Recognizing a strand edge on a YigZ family protein

The exposed edge of a β-sheet poses a double problem for a binder. Its backbone offers hydrogen bonds only to a partner in the correct register, while the side chains and helices around it must be fitted without disturbing that register. Here the edge belongs to a YigZ family protein from a Planctomycetota bacterium, possibly a single domain of it, and the partner is a 63-residue minibinder.

Target sequence: MGPTESVADALAHLDRVRREFHDARHTCWAYRLGRAGEVSRVHDDGEPSGSAGWPILQQIESHALTDVVVFVTRYFGGTKLGVGGLVRAYAAAAAAALDRVAKRTVIVTRRVIVTYPYECEGAVQAVLVRKGLKPVESSFAEAACLRFDVPIDLVASFVREITDRTSGRAGIDIAQ

Starting binder: MSEAEKLVEEALKLFDAIRDKYLRKLRESGKPPDDRQLAGAFFLFDDGFVEIVEKMYDPKKKQ

In silico complex, binder last:
């Protein structure tokens, strides 16, 4: 083997080692959108069909999360996995990420200020119990004034129910 | 392209950048690559909330 062939072989070997050491071969993903999970997509990025994206999506569904995308990259470290092994590996990685998210989920809220005459107290409290809402601040002077951080998905129905149950006597101010 | 699909593409770029930085640090450590997975969960429509986790895949699953 001549010096040129030896050098080329060495460079090719080094490049293979660097690619294997440096390279993540696949970035697979799934997302789920909508309150009922009505839209979803998966991507296997060259893994066998059904071995990566689908297991990731199943984990999103089992965690009851939506409006989320999960990415998983598998580093090629020399271990060959069959399809069943891949399914389990992608599911486990997705579950690990989603477990952390579930513990730290922040619900998007909107500030709603409800002001009402005291004769409406019973009607307002009935709505609060039904919606599972509690004021973050309350003041009681010539009228009751309650401030809420209302989950954004509940704002429209909250406003509607307060208005209906108080016959329009409550004043409602939505910040932002 | 839908707003959600645009957000997924942006999240993918962020995840890929993090993956590349992680792989570079692993290569610079001199350690041979282990079988590992990097997973990230990104909430769409939530400002900046990102969880990234490394999951070590061990074929024997015992430690």
């Amino acid at each position: 083997m001549g010096p040129t062939e030896s050098v080329a072989d060495a460079l090719a070997h080094l490049d293979r080692v660097r690619r294997e050491f440096h390279d993540a071969r696949h970035t697979c993903w799934a997302y789920r959108l909508g309150r009922a999970g009505e839209v979803s997509r998966v991507h296997d990025d060259g893994e066998p069909s059904g071995s990566a994206g689908w297991p990731i999506l199943q984990q999103i569904e089992s965690h009851a999360l939506t409006d989320v995308v999960v990415f998983v990259t598998r580093y090629f470290g020399g271990t060959k996995l069959g399809v069943g092994g891949l399914v389990r590996a992608y599911a486990a990685a997705a579950a690990a990420a989603l477990d952390r998210v579930a513990k730290r989920t922040v619900i998007v809220t909107r500030r709603v200020i409800v002001t009402y005459p005291y004769e409406c107290e019973g009607a307002v409290q009935a709505v609060l119990v039904r919606k599972g809402l509690k004021p973050v601040e309350s003041s009681f002077a010539e009228a009751a004034c309650l401030r809420f951080d209302v989950p954004i998905d509940l704002v429209a129905s909250f406003v509607r129910e307060i208005t209906d149950r108080t016959s329009g006597r409550a004043g409602i101010d939505i910040a932002q | 392209m839908s707003e959600a699909e645009k957000l997924v593409e942006e999240a993918l770029k962020l995840f890929d950048a993090i993956r590349d930085k992680y792989l570079r640090k692993l290569r610079e450590s001199g350690k041979p690559p282990d079988d590992r997975q990097l997973a990230g969960a990104f909430f769409l429509f939530d400002d900046g909330f990102v969880e990234i986790v490394e999951k070590m895949y061990d074929p024997k699953k015992k430690q």

All structures and effects here are computed, so each outcome reflects a prediction rather than an assay.

The binder's first strand pairs with the target's backbone from D67 to Y75. Its long helix lies over the target's sheet, and its second strand meets the target helix bearing A96 and A97. Every substitution is in the binder, and each variant is compared with the parent sequence, the best design up to that point.

Flag on L to M at position 38, F to L at 43 and F to Y at 49: possible affinity loss. In the parent, these side chains meet the target's Y75, V68 and V101, among others. The variant has no reliable pose, so its contacts are unknown and the loss cannot be assigned to one substitution.

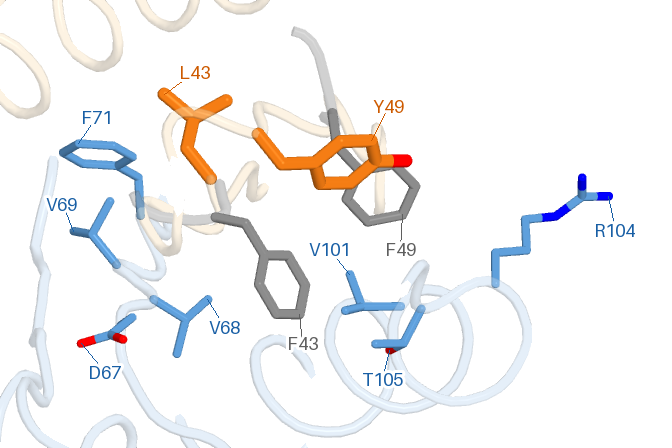
Substitutions at 43 and 49 on the parent's pose near target V68, V101 and R104, with old side chains gray, new ones orange and target residues blue. The close-ups each come from a single predicted structure, whose polar contacts are dashed; the description keeps to bonds found in a majority of the models.

Consider G to A at position 30 with F to W at 49. Predicted affinity falls, and the binder cannot be placed with certainty. Its G30 makes no lasting target contact, while F49 rests against the target's V101 and R104. A stiffer loop or an oversized ring could be responsible.

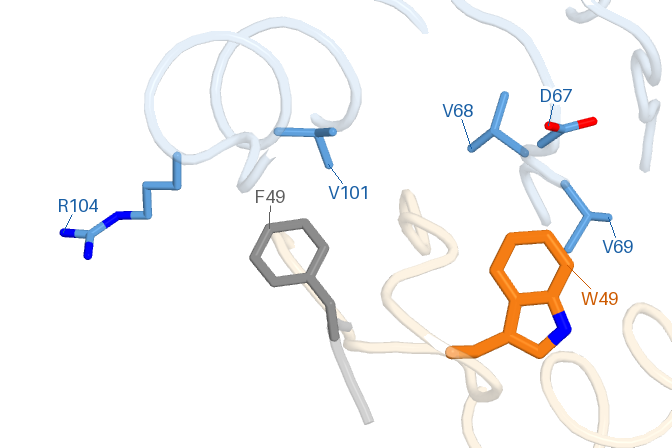
F to W at 49, overlaid on the parent's pose near target V101 and R104.

The variant with R to F at position 36 and E to S at 51 probably binds far less strongly. The parent's R36 lies against the target's Y75, and its E51 against the target's R100 and V101. Both long, charged side chains disappear together, and no dependable pose remains to show which matters.

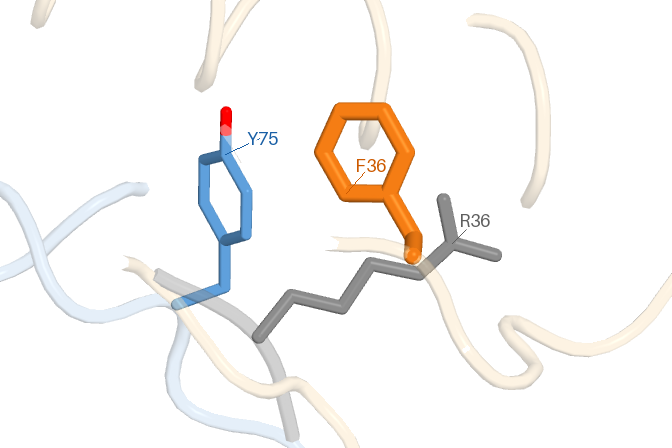
R to F at 36, overlaid on the parent's pose beside target Y75.

Once P to L is made at position 59, the modelled interaction is severely undermined and its geometry becomes uncertain. The proline only grazes the target's T79, so that contact explains little. Its ring restricts the backbone, and may hold the binder's tail in a useful shape.

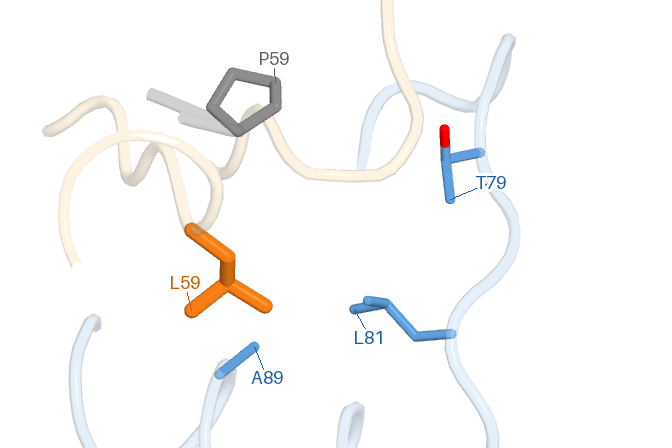
P to L at 59, near target T79, L81 and A89.

Flag on A to L at position 11, L to Q at 38 and F to E at 49: possible affinity loss, with no settled pose. The first adds bulk against the target's F71. The others put polar groups where hydrocarbon met the target's Y75 and V101, and burying such groups can be costly.

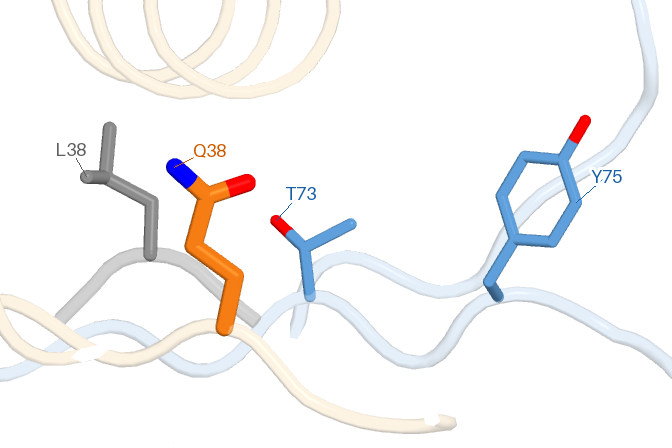
L to Q at 38, beside target T73 and Y75.

Consider L to F at position 38 with F to D at 43. Predicted affinity rises. The binder's F38 keeps the backbone bond to the target's T73 and now offers an aromatic ring to the target's Y75. Its D43 gives up nonpolar packing and only brushes the target's D67, R104 and T105. The binder's P33 also reaches target Y75, while R36 loses its packing there. Ring contact is a plausible benefit, though neither substitution is tested alone. Both enter the parent sequence.

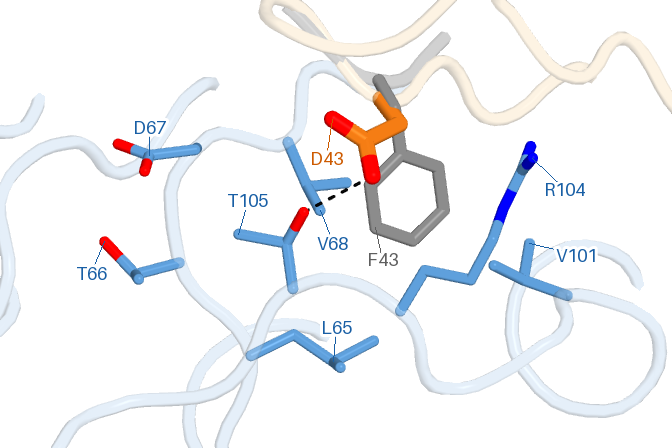
F to D at 43, among target L65, D67, V68, V101 and R104.

The variant with I to Y at position 52 probably binds much less strongly. Isoleucine has no consistent target contact, and tyrosine only skims the target's R100. The pose shifts, separating the binder's Y57 and P59 from the target's L81 and T79. The larger ring may disturb the binder's own packing.

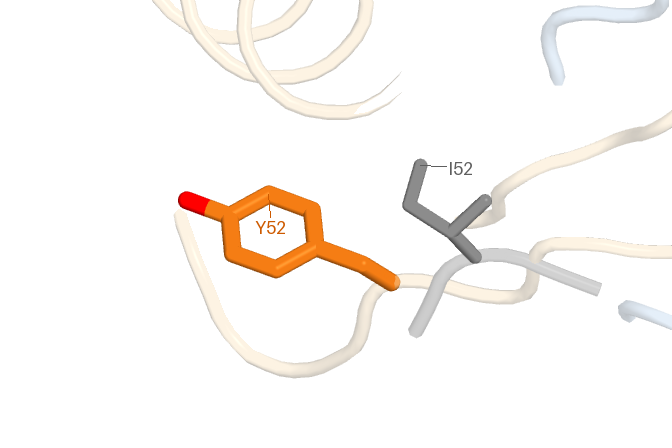
I to Y at 52, with the parent overlaid on the new pose and no target residue near enough to draw.

Once E to W at position 5, A to L at 39 and G to L at 40 are made, the computed interaction is greatly weakened, leaving no credible pose. The acid that paired with the target's R41 is gone. Bulk also arrives where the binder's A39 meets target A93 and its G40 bonds to the backbone of target F71, possibly crowding the paired strands.

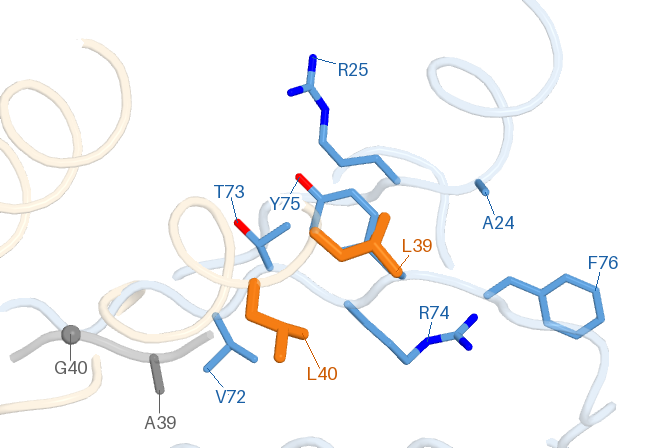
Leucines at 39 and 40, overlaid on the parent's pose near target V72, T73 and R74.

Flag on R to H at position 27 and F to K at 38: possible large affinity loss. The parent's side chains touch the target's F21 and Y75, respectively. Lysine may be a poor replacement for the ring against Y75, but the variant's placement is too uncertain to confirm this.

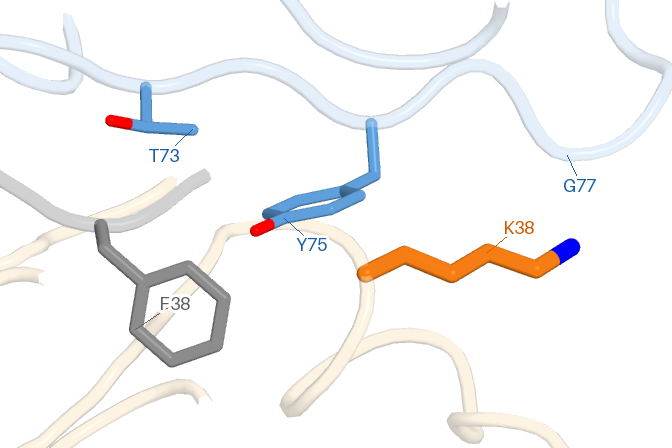
F to K at 38, overlaid on the parent's pose near target T73, Y75 and G77.

Consider A to R at position 41, D to E at 43 and F to W at 49. Predicted affinity drops sharply, and no clear pose emerges. All three grow, in places where the parent meets the target's A97 and R104. Arginine seems especially awkward, since it brings charge to a nonpolar site.

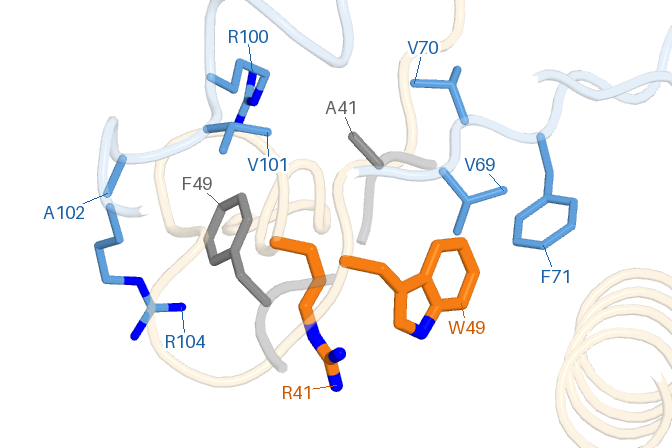
Substitutions at 41 and 49, overlaid on the parent's pose near target V70, V101 and R104.

The variant with L to Y at position 12 and D to N at 34 probably binds far more weakly. In the parent, L12 sits against the target's F71 and D34 against the target's G77. Crowding under the helix or a lost loop charge could matter, but there is no trustworthy pose to distinguish them.

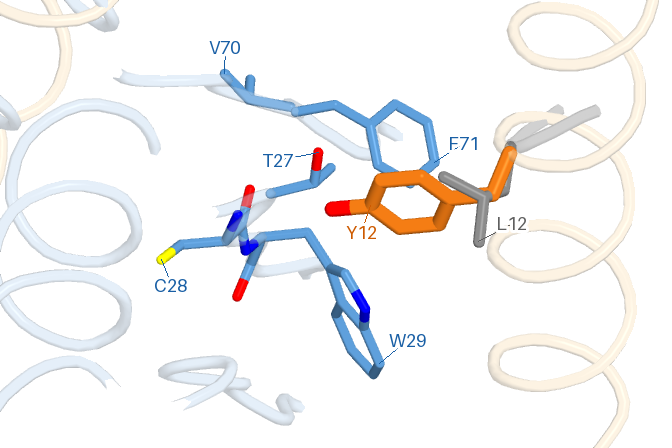
L to Y at 12, overlaid on the parent's pose near target T27, W29 and F71.

Once R to M at position 27, P to L at 33 and F to L at 38 are made, the predicted interaction is badly undermined and the pose is unresolved. The original side chains together cover the target's F21 and Y75. Removing both the proline and phenyl rings may loosen that arrangement.

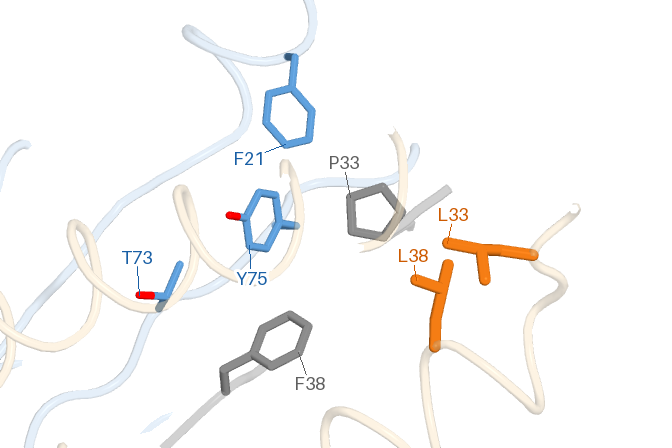
Leucines at 33 and 38, overlaid on the parent's pose near target F21, T73 and Y75.

Flag on F to K at position 45 and K to L at 62: possible affinity gain. Position 45 still touches the target's D67, now with a complementary charge, although no salt bridge appears. Position 62, previously unengaged, settles against the target's L81 and A89 and makes a backbone hydrogen bond with the target's R88. This new nonpolar anchor may outweigh losses elsewhere, including the bond from binder D35 to target T79. Both substitutions are carried forward, and their separate effects are unknown.

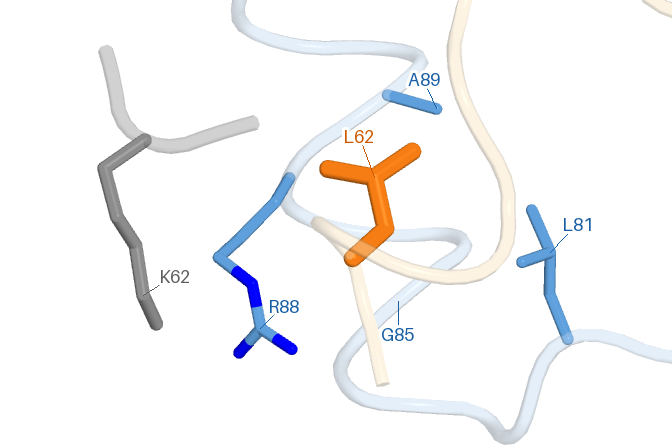
K to L at 62, with the parent overlaid on the new pose near target L81, R88 and A89.

Consider A to G at position 41 with F to M at 49. Predicted affinity is lowered. Position 49 has no persistent target contact in either this parent or the variant. At 41, removing the methyl group ends light contacts with the target's V68 and L98, and glycine may also make the strand less stable.

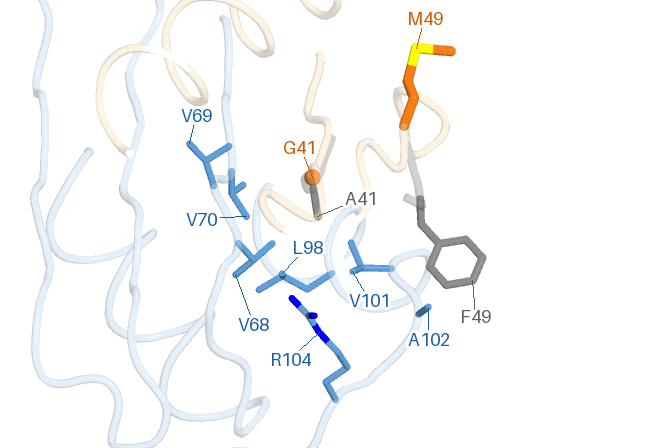
Substitutions at 41 and 49, near target V68, V70, L98 and V101.

The variant with F to L at position 15 probably binds much more weakly, and has no convincing pose. The parent's ring spans the target's T27, F71 and T73. Because this substitution stands alone and leucine is also nonpolar, the size and flat shape of phenylalanine appear to matter.

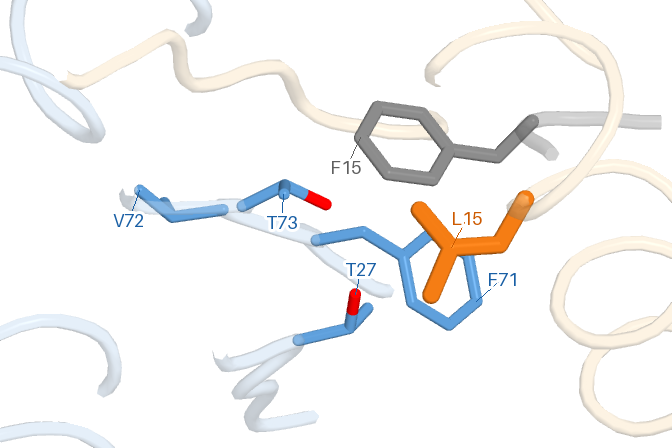
F to L at 15, overlaid on the parent's pose near target T27, F71 and T73.

Once L to V is made at position 23, the modelled interaction is strengthened. Both side chains touch the target's Y75. Elsewhere, the binder's D35 regains its bond to target T79 and its K55 reaches target A93, while its F15 leaves target T73. The shorter side chain may let the binder settle differently, though the local contact does not explain the gain. Valine joins the parent sequence.

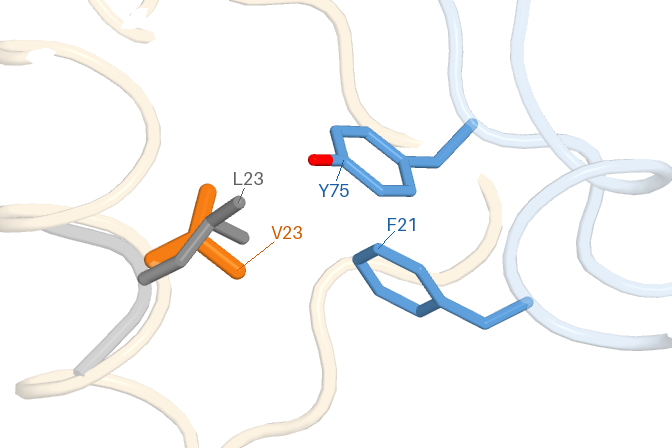
L to V at 23, near target F21 and Y75.

Flag on V to I at position 8, A to V at 41 and E to N at 51: possible affinity gain. The binder's I8 adds the target's V69 to its contacts with Y31 and F71. Its V41 extends beyond the target's A97 to V68, V70, L98 and V101. Its N51 trades a salt bridge with target R100 for a hydrogen bond to the backbone of target A97. The binder's R19 also engages target Y75, while the bond to target T79 is lost again. Fuller nonpolar packing is a reasonable explanation, although credit cannot be divided. All three are kept.

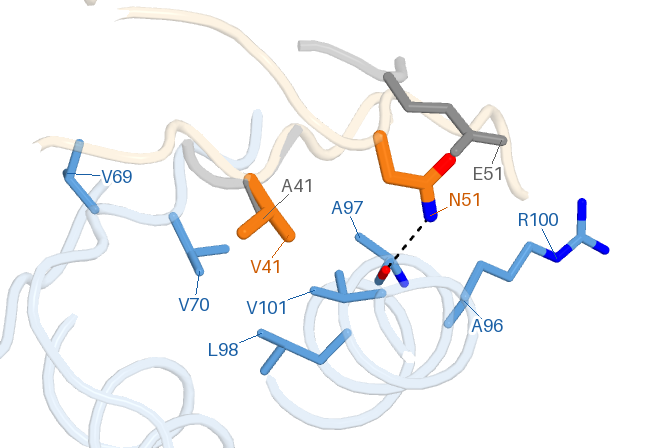
Substitutions at 41 and 51, near target V70, A97, L98, R100 and V101.

This variant is the best design overall, with a confidently modelled interface and predicted binding far stronger than that of the starting binder.

Final binder: MSEAEKLIEEALKLFDAIRDKYVRKLRESGKPPDDRQFAGVFDLKDDGFVNIVEKMYDPKKLQ

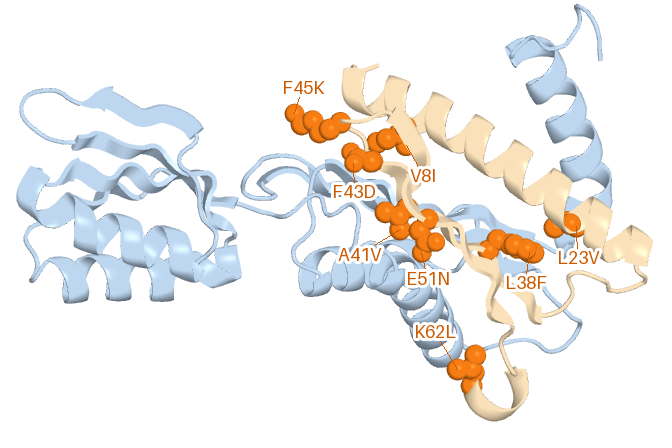
The final complex, with the target pale blue, the binder pale orange and side chains that differ from the start as orange spheres.

The predictions favor a binder that pairs its backbone with the target's D67 to Y75 edge and packs closely on both sides. Over the target's F71, they favor nonpolar binder residues at 8, 11 and 12 and, most clearly, phenylalanine at 15. Around the target's Y75, the favored arrangement has valine at 23, proline at 33 and phenylalanine at 38. The hollow between the target's V70 and L98 appears to suit a compact, branched side chain at 41, and the target's L81 and A89 a leucine at 62. Polar support comes from binder E5 with target R41, binder R19 with target T27, T73 and Y75, and binder N51 with the backbone of target A97.

The predictions disfavor leucine at 15 or 59 and tyrosine at 52, each tested alone. Evidence from combined substitutions also argues against bulk at 39 and 40, arginine or glycine at 41, polar side chains at 38, and replacing phenylalanine at 49.